The target was small ribosomal subunit protein uS17c.

Target sequence: MTSKETIGIVVSNKMDKTVTVRVKNPIAHKKYGKIITRTNKYYVHDPSNTCKIGDKVKIQETRPLSKNKRWKIIELIQH

Starting antibody Fv, numbered sequentially along each chain: VH: QVQLQQSGAELVRPGTSVKISCKASGYTFTDYYIGWVKQRPGHGLEWIGDINVSDGTTNYNEKFKGKATLTADTSSSTAYMQLSSLTSEDSAVYFCATHYNRELYWGQGTTLTVSS VL: DIQMTQSSSSFSVSLGDRTTITCKASEDVSNLLAWFQQKPGNAPRLLISGVSRLQTGVPSRFSGSGSGKDYTLSITSLQTEDVATYYCQQLYNDSYTFGGGTKLEIK

Computed backbone of the complex, before any changes:
């Protein structure tokens, strides 16, 4: 199966080897017929505790790394 | 302060198993992962795996699946690595490590010698 | 598996000089790269994560750069305490492969 990938912003890095990443997705709202933004937050594995709040990262869905962590960092986007 | 104290050196025969311990102190053991690294003389470092002490979830380098088993005992604040079916390729120094407060702390290392 | 190659196994450098240590990955590791220092008889010390992010207590004479497959550790104004072996590590895939190490010596 192809693993899902997305880009988001780190909003918390307080847990060991785990960051919270906010992902905004535009979707079409059925009842209103316009684009709205859906915001999701994911717990994401950061194995070296490298990420800082505000970092832009690419994340990939993976096997469960803990009860609530099913994503990993696959790119630290510089710039 | 933060300390990881590893069990002493081991001299063992091929085909046996060994269990290396890593006793943590100076911090809340269940809040942090314990990772394990292998270093063969002259060969550098290899990441073995880690354990999320809070929920017991383990992550392994594929190379070490079936070789290493990581566990933790929260009541004694001790992490363990069991190495099975030992060969001379398992002779190395083994380190445990933890990231406390985003700083990396290491055990002193445990030397394993597998001798036929 | 991702191979991490440090092309020089050792360097000899004069005190006060600048030196660089290189690390080449067999595939793009997307800036998921760390550098370690290890002195004989000691555990490794994390110097840099995320290519260029210095760890607390690491002197500013250490710096990291690179992208894609090619990464460097730079030491300016070399000091005697910088004599050590330096390892890179990729954190892109689950093997978290280390380089073979580069031993830095004083002339």
């Amino acid at each position: 199966m192809t693993s899902k990938e997305t880009i988001g912003i780190v909003v918390s890095n307080k847990m060991d080897k785990t960051v919270t990443v906010r992902v905004k997705n535009p979707i079409a709202h059925k009842k209103y017929g316009k684009i709205i933004t859906r915001t999701n937050k994911y717990y994401v594995h950061d194995p070296s505790n490298t990420c800082k709040i505000g970092d832009k990262v690419k994340i990939q869905e993976t096997r469960p790394l803990s009860k609530n962590k099913r994503w990993k960092i696959i790119e630290l986007i510089q710039h | 302060q933060v300390q990881l104290q590893q069990s002493g050196a081991e001299l063992v025969r091929p085909g046996t198993s060994v269990k290396i311990s890593c006793k943590a102190s100076g911090y809340t053991f269940t809040d942090y992962y314990i990772g394990w690294v292998k270093q063969r003389p002259g060969h550098g470092l290899e990441w073995i795996g880690d354990i999320n002490v809070s929920d017991g979830t383990t992550n392994y380098n594929e190379k070490f699946k079936g070789k290493a088993t990581l566990t933790a005992d929260t009541s004694s604040s001790t992490a363990y690595m069991q190495l099975s079916s030992l060969t001379s390729e398992d002779s190395a120094v083994y380190f445990c490590a933890t990231h406390y407060n985003r700083e990396l702390y290491w055990g002193q290392g445990t030397t394993l010698t597998v001798s036929s | 598996d991702i191979q991490m190659t440090q092309s020089s196994s050792s360097f000899s450098v004069s005190l006060g000089d600048r030196t660089t240590i290189t690390c080449k990955a067999s595939e793009d590791v997307s800036n998921l790269l760390a550098w370690f220092q290890q002195k004989p008889g000691n555990a490794p010390r994390l110097l840099i994560s995320g290519v260029s992010r210095l760890q607390t207590g690491v002197p500013s004479r250490f710096s990291g750069s690179g992208s894609g497959k090619d990464y460097t550790l730079s030491i300016t104004s070399l000091q005697t305490e910088d004599v050590a072996t330096y390892y890179c590590q990729q954190l892109y895939n689950d093997s978290y492969t280390f380089g073979g190490g580069t031993k830095l010596e004083i002339k």

Nothing was tested at the bench, so all structures and binding outcomes here are a model's predictions.

The first candidate carried light S30→Y + light Y96→T. The serine had rested against target E75 and shared a backbone hydrogen bond with target L76, while the tyrosine had covered target P47. The pair was predicted to be very harmful, and the model could not place the antibody reliably. Crowding at light 30 or lost ring packing at light 96 could have been responsible.

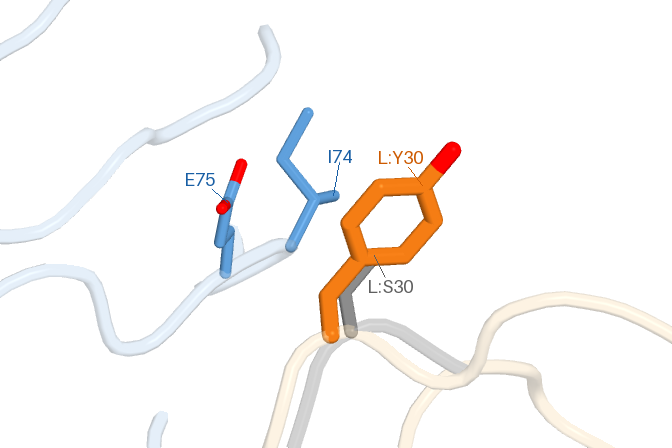
Light S30→Y beside target I74 and E75, with the old side chain gray, the new one orange and target residues blue. In every panel, a dashed line is a polar contact in that particular model; the text goes by what most predictions agree on, which may be fewer bonds.

Heavy H99→R + light L32→K replaced a histidine lying against target S48 and N49 and a leucine touching target I73 and I74. This candidate was far less likely to bind than the start, by the model, and had no dependable pose. Both substitutions introduced long, charged side chains, and lysine probably suited the two isoleucines poorly.

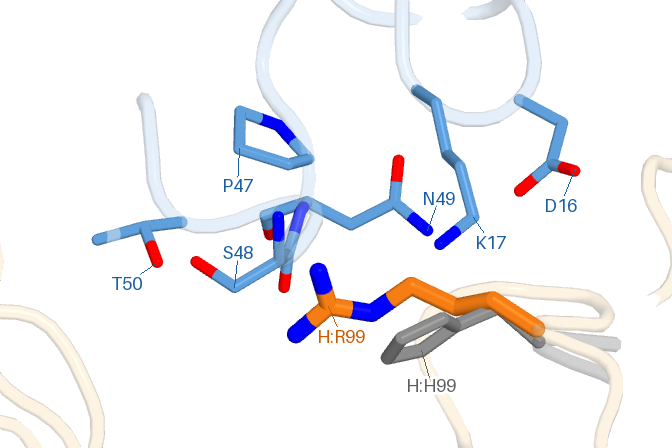
Heavy H99→R, overlaid on the earlier design's pose, with target D16, K17 and P47 through T50.

In heavy Y33→H + light S30→I, the serine beside target E75 and L76 changed along with a well-connected tyrosine. Heavy Y33 had touched target D16, K17 and H45, hydrogen bonding to K69 and, through its backbone, to D16. The result was a much poorer predicted binder whose placement was uncertain. Histidine may have been too short to span those partners, though the isoleucine could also have contributed.

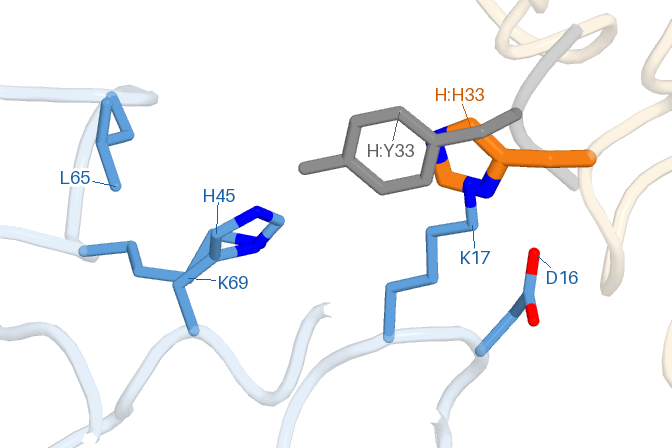
Heavy Y33→H among target D16, K17, H45 and K69.

Heavy N59→A + light V51→A shortened an asparagine hydrogen bonded to target R63 and a valine that grazed target Q78. The model judged this harmful. Neither alanine held a steady contact, and light S30 and N31 lost their hydrogen bonds to the backbone of target L76. Those missing polar links plausibly explained the decline.

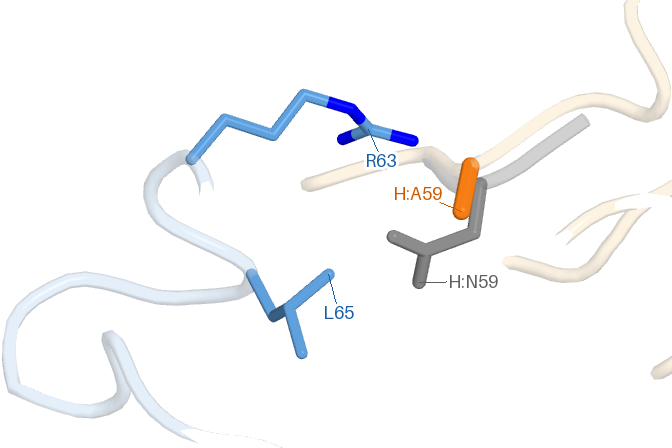
Heavy N59→A near target R63 and L65.

Next came light G50→Q + light R53→K. The glycine had brushed target T50, L76 and Q78. The arginine had bonded to the backbone of target T50, leaned on K52 and formed a salt bridge with D55. Predicted binding fell far below that of the start, with no trustworthy pose. Lysine kept the charge but lacked arginine's spread of hydrogen bond donors, and glutamine may not have fitted the glycine's space.

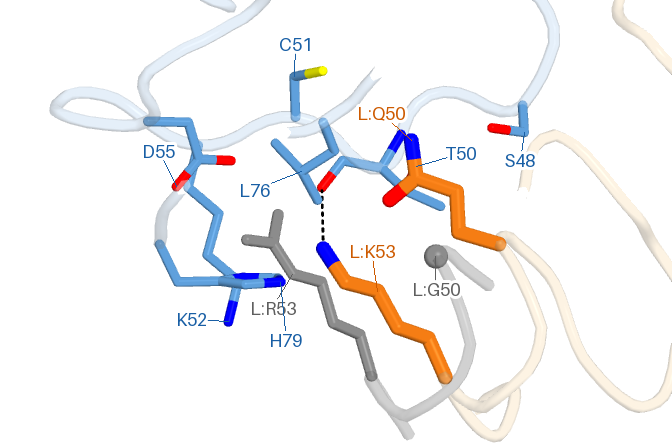
Light G50→Q + light R53→K with target T50, K52, D55 and L76.

Heavy T57→G + heavy N101→G removed one side chain that touched target L65 and another with no lasting target contact. This made a poorer predicted binder. Neither glycine engaged the target, and light S49 lost its hydrogen bond to target T50, although light L91 gained contact with target S48. Lost packing and looser loops were both possible causes.

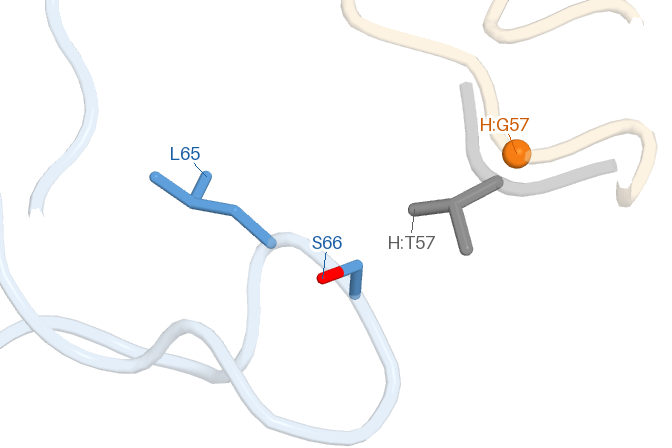
Heavy T57→G beside target L65 and S66.

Heavy Y33→F + light L91→V altered the tyrosine bonded to target D16 and K69 and a leucine resting on target P47. By the model, binding became much less likely, and no clear arrangement emerged. Phenylalanine had no hydroxyl to offer target K69, and valine had less reach toward the proline, so either loss might have mattered.

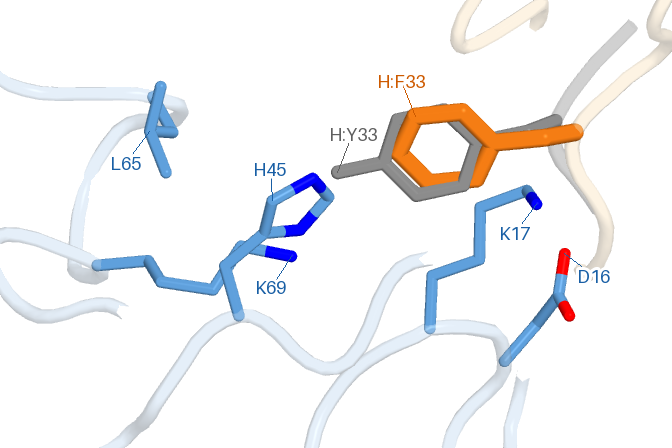
Heavy Y33→F with target D16, K17, H45 and K69.

Light L32→R + light L91→Y exchanged two leucines, the first against target I73 and I74 and the second against target P47. Together the substitutions were predicted to be very harmful, leaving the pose unresolved. As with lysine earlier, a charge at light 32 probably clashed with its nonpolar surroundings. The tyrosine's own effect could not be separated.

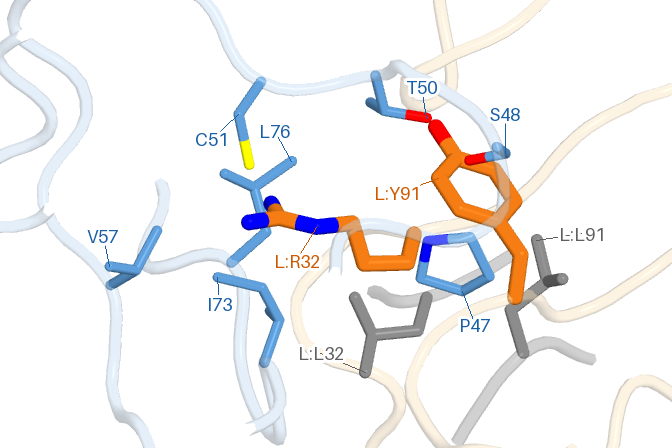
Light L32→R + light L91→Y, overlaid on the earlier design's pose, near target P47, S48, I73 and L76.

Heavy Y33→D + light R53→N changed the tyrosine spanning target D16, K17 and K69 and the arginine paired with target D55. The candidate was far less likely to bind, by the model, than the start, which remained the best design so far. Its contacts could not be assigned reliably. Aspartate may have been repelled by target D16, and neutral asparagine could not preserve a salt bridge.

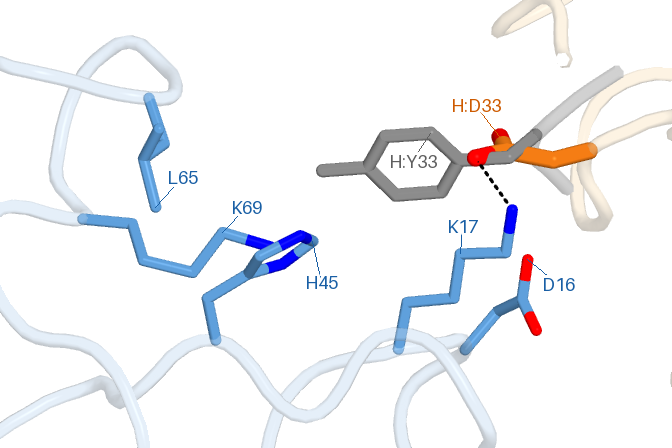
Heavy Y33→D among target D16, K17, H45 and K69.

Light S52→N + light L91→F replaced a serine with no steady partner and the leucine on target P47. The pair was predicted to be helpful, and both substitutions were carried forward. Light F91 lay against target P47 and S48, while light N52 only skimmed target Q78. Target T50 gained a hydrogen bond with the backbone of light G50 but lost its packing against light S49. Aromatic rings often sit well on proline, so broader packing was a plausible reason, though phenylalanine was not tested alone. The earlier tyrosine here had brought an extra hydroxyl and the company of light R32, either of which could have masked such a benefit.

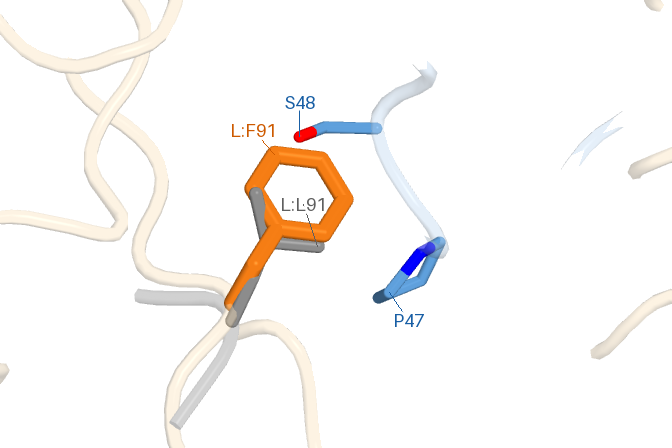
Light L91→F beside target P47 and S48.

On this new background, heavy Y32→H + light Y92→R replaced tyrosines touching target D16 and I74, respectively. A better predicted binder resulted, and it became the best design so far. The histidine still touched target D16, while the arginine both lay along target I74 and hydrogen bonded to its backbone. Light N31 gained packing against target L76, and target T50 recovered its packing with light S49 but lost its hydrogen bonds to light S49 and G50. Arginine's hydrocarbon stem and polar tip may have suited a strand offering both a nonpolar side chain and an accessible backbone, but the gain belonged to the pair.

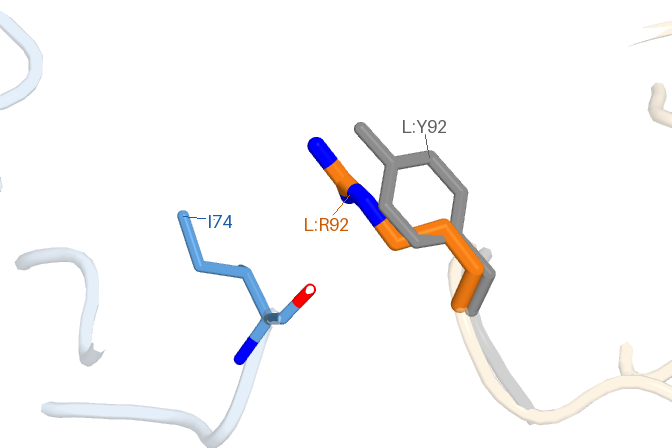
Light Y92→R beside target I74.

Heavy D31→P + light R53→G changed an aspartate that grazed target D16 and the arginine that now contacted target T50, K52, D55 and L76. Against the best design so far, this was predicted to be very harmful. Proline still grazed target D16, but glycine merely brushed target K52. Light S49 regained its bond to target T50, while light N31 lost its packing with target Q78 and light D94 its salt bridge with target K72. The arginine's network probably outweighed any repulsion from nearby target K52, although proline could also have strained its loop.

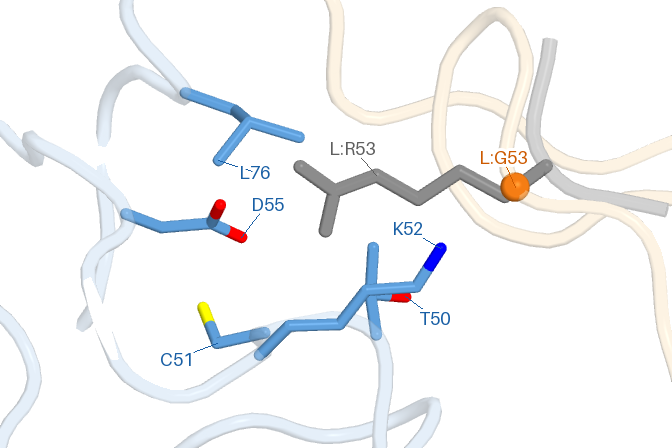
Light R53→G with target T50, K52, D55 and L76.

Heavy I34→M + light V51→T involved an isoleucine without steady target contact and the valine at the edge of target Q78. The substitutions were predicted to be harmless but offered no clear gain and were not kept. Neither new residue held on to the target. Target T50 traded packing with light S49 for hydrogen bonds to light S49 and G50, perhaps a roughly even exchange.

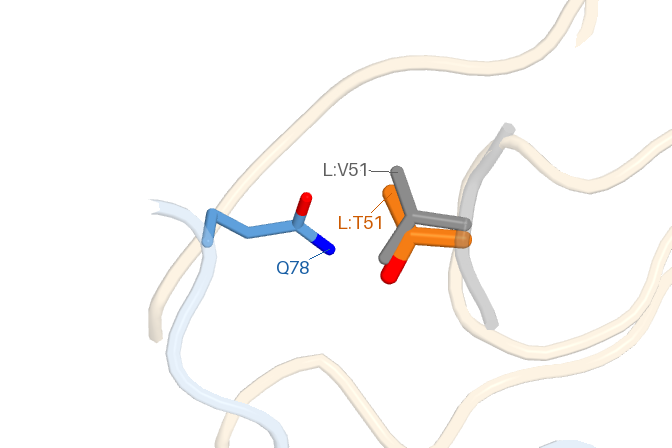
Light V51→T near target Q78.

Heavy Y33→N + light N52→L replaced the tyrosine contacting target D16, K17 and K69 and the asparagine skimming target Q78. The model rated this candidate far less likely to bind. Heavy N33 kept the backbone bond to target D16 and contact with K17, but lost the D16 packing and the K69 bond. Light L52 found no stable partner, and light R53 slipped off target L76. Taken with the earlier replacements, this suggested that heavy 33 needed both a ring and a hydroxyl.

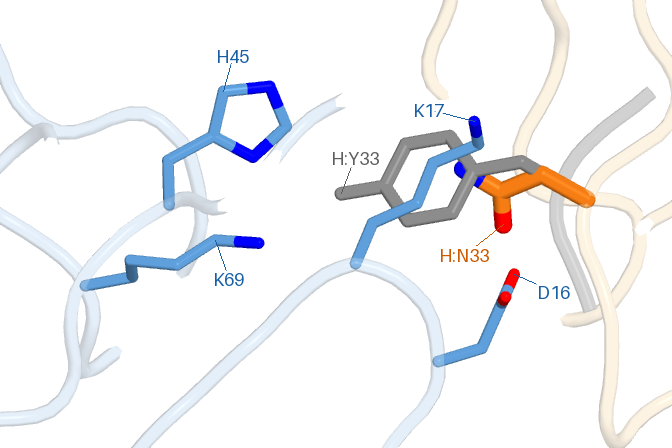
Heavy Y33→N among target D16, K17, H45 and K69.

Light R53→N + light D94→N neutralized the residues that formed salt bridges with target D55 and K72. The outcome was a poorer predicted binder. Light N53 touched and hydrogen bonded to target K52, light N94 scarcely reached target K72, and light N31 lost its packing against target L76 and Q78. The new hydrogen bond apparently could not make up for the lost charge pairs.

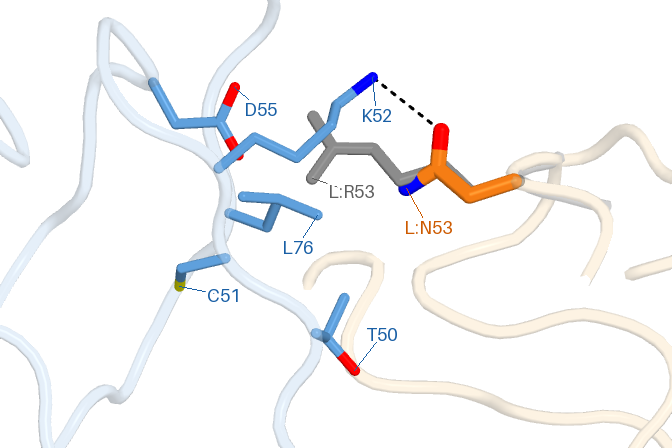
Light R53→N with target T50, K52, D55 and L76.

Light L32→V + light D94→Y changed the leucine lying across target I73, I74 and E75 and the aspartate paired with target K72. The predicted harm was large. Valine retained only target E75, and light N31 and R53 lost their packing against target L76. Tyrosine hydrogen bonded to target T62 and touched R63, L65 and K72, but these additions seemingly did not repay the lost hydrophobic packing and salt bridge.

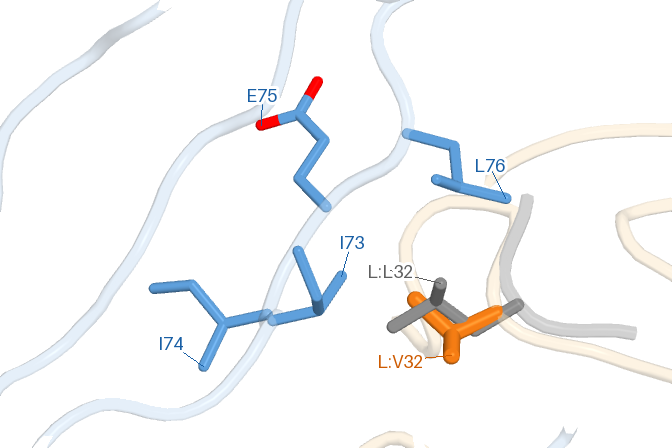
Light L32→V beside target I73, I74, E75 and L76.

The best design overall carried heavy Y32→H + light S52→N + light L91→F + light Y92→R. It was a far better predicted binder than the start, with a confidently modelled interface.

Final sequence: VH: QVQLQQSGAELVRPGTSVKISCKASGYTFTDHYIGWVKQRPGHGLEWIGDINVSDGTTNYNEKFKGKATLTADTSSSTAYMQLSSLTSEDSAVYFCATHYNRELYWGQGTTLTVSS VL: DIQMTQSSSSFSVSLGDRTTITCKASEDVSNLLAWFQQKPGNAPRLLISGVNRLQTGVPSRFSGSGSGKDYTLSITSLQTEDVATYYCQQFRNDSYTFGGGTKLEIK

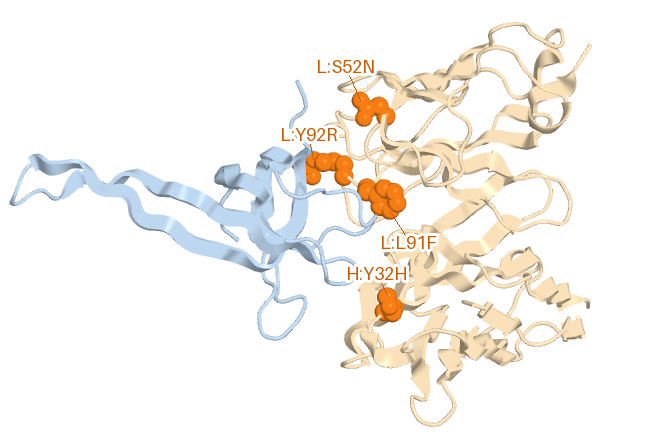
The whole final complex, with the target pale blue, the binder pale orange and side chains that differ from the start as orange spheres.

For this target, the predictions favored tyrosine at heavy 33 to span target D16, K17 and K69, and leucine at light 32 against target I73 and I74. They also favored complementary charges, with light R53 facing target D55 and light D94 facing target K72. The gains came with phenylalanine at light 91 over target P47 and S48, and arginine at light 92 along target I74. The best design also kept light Y96 on target P47, light S30 and N31 bonded to the backbone of target L76, and heavy H99 and R102 bonded around target N49.

Because substitutions came in pairs, single-position preferences remained inferences. The predictions argued against replacing heavy Y33, charging or shortening light L32, enlarging light S30, or giving up either salt bridge.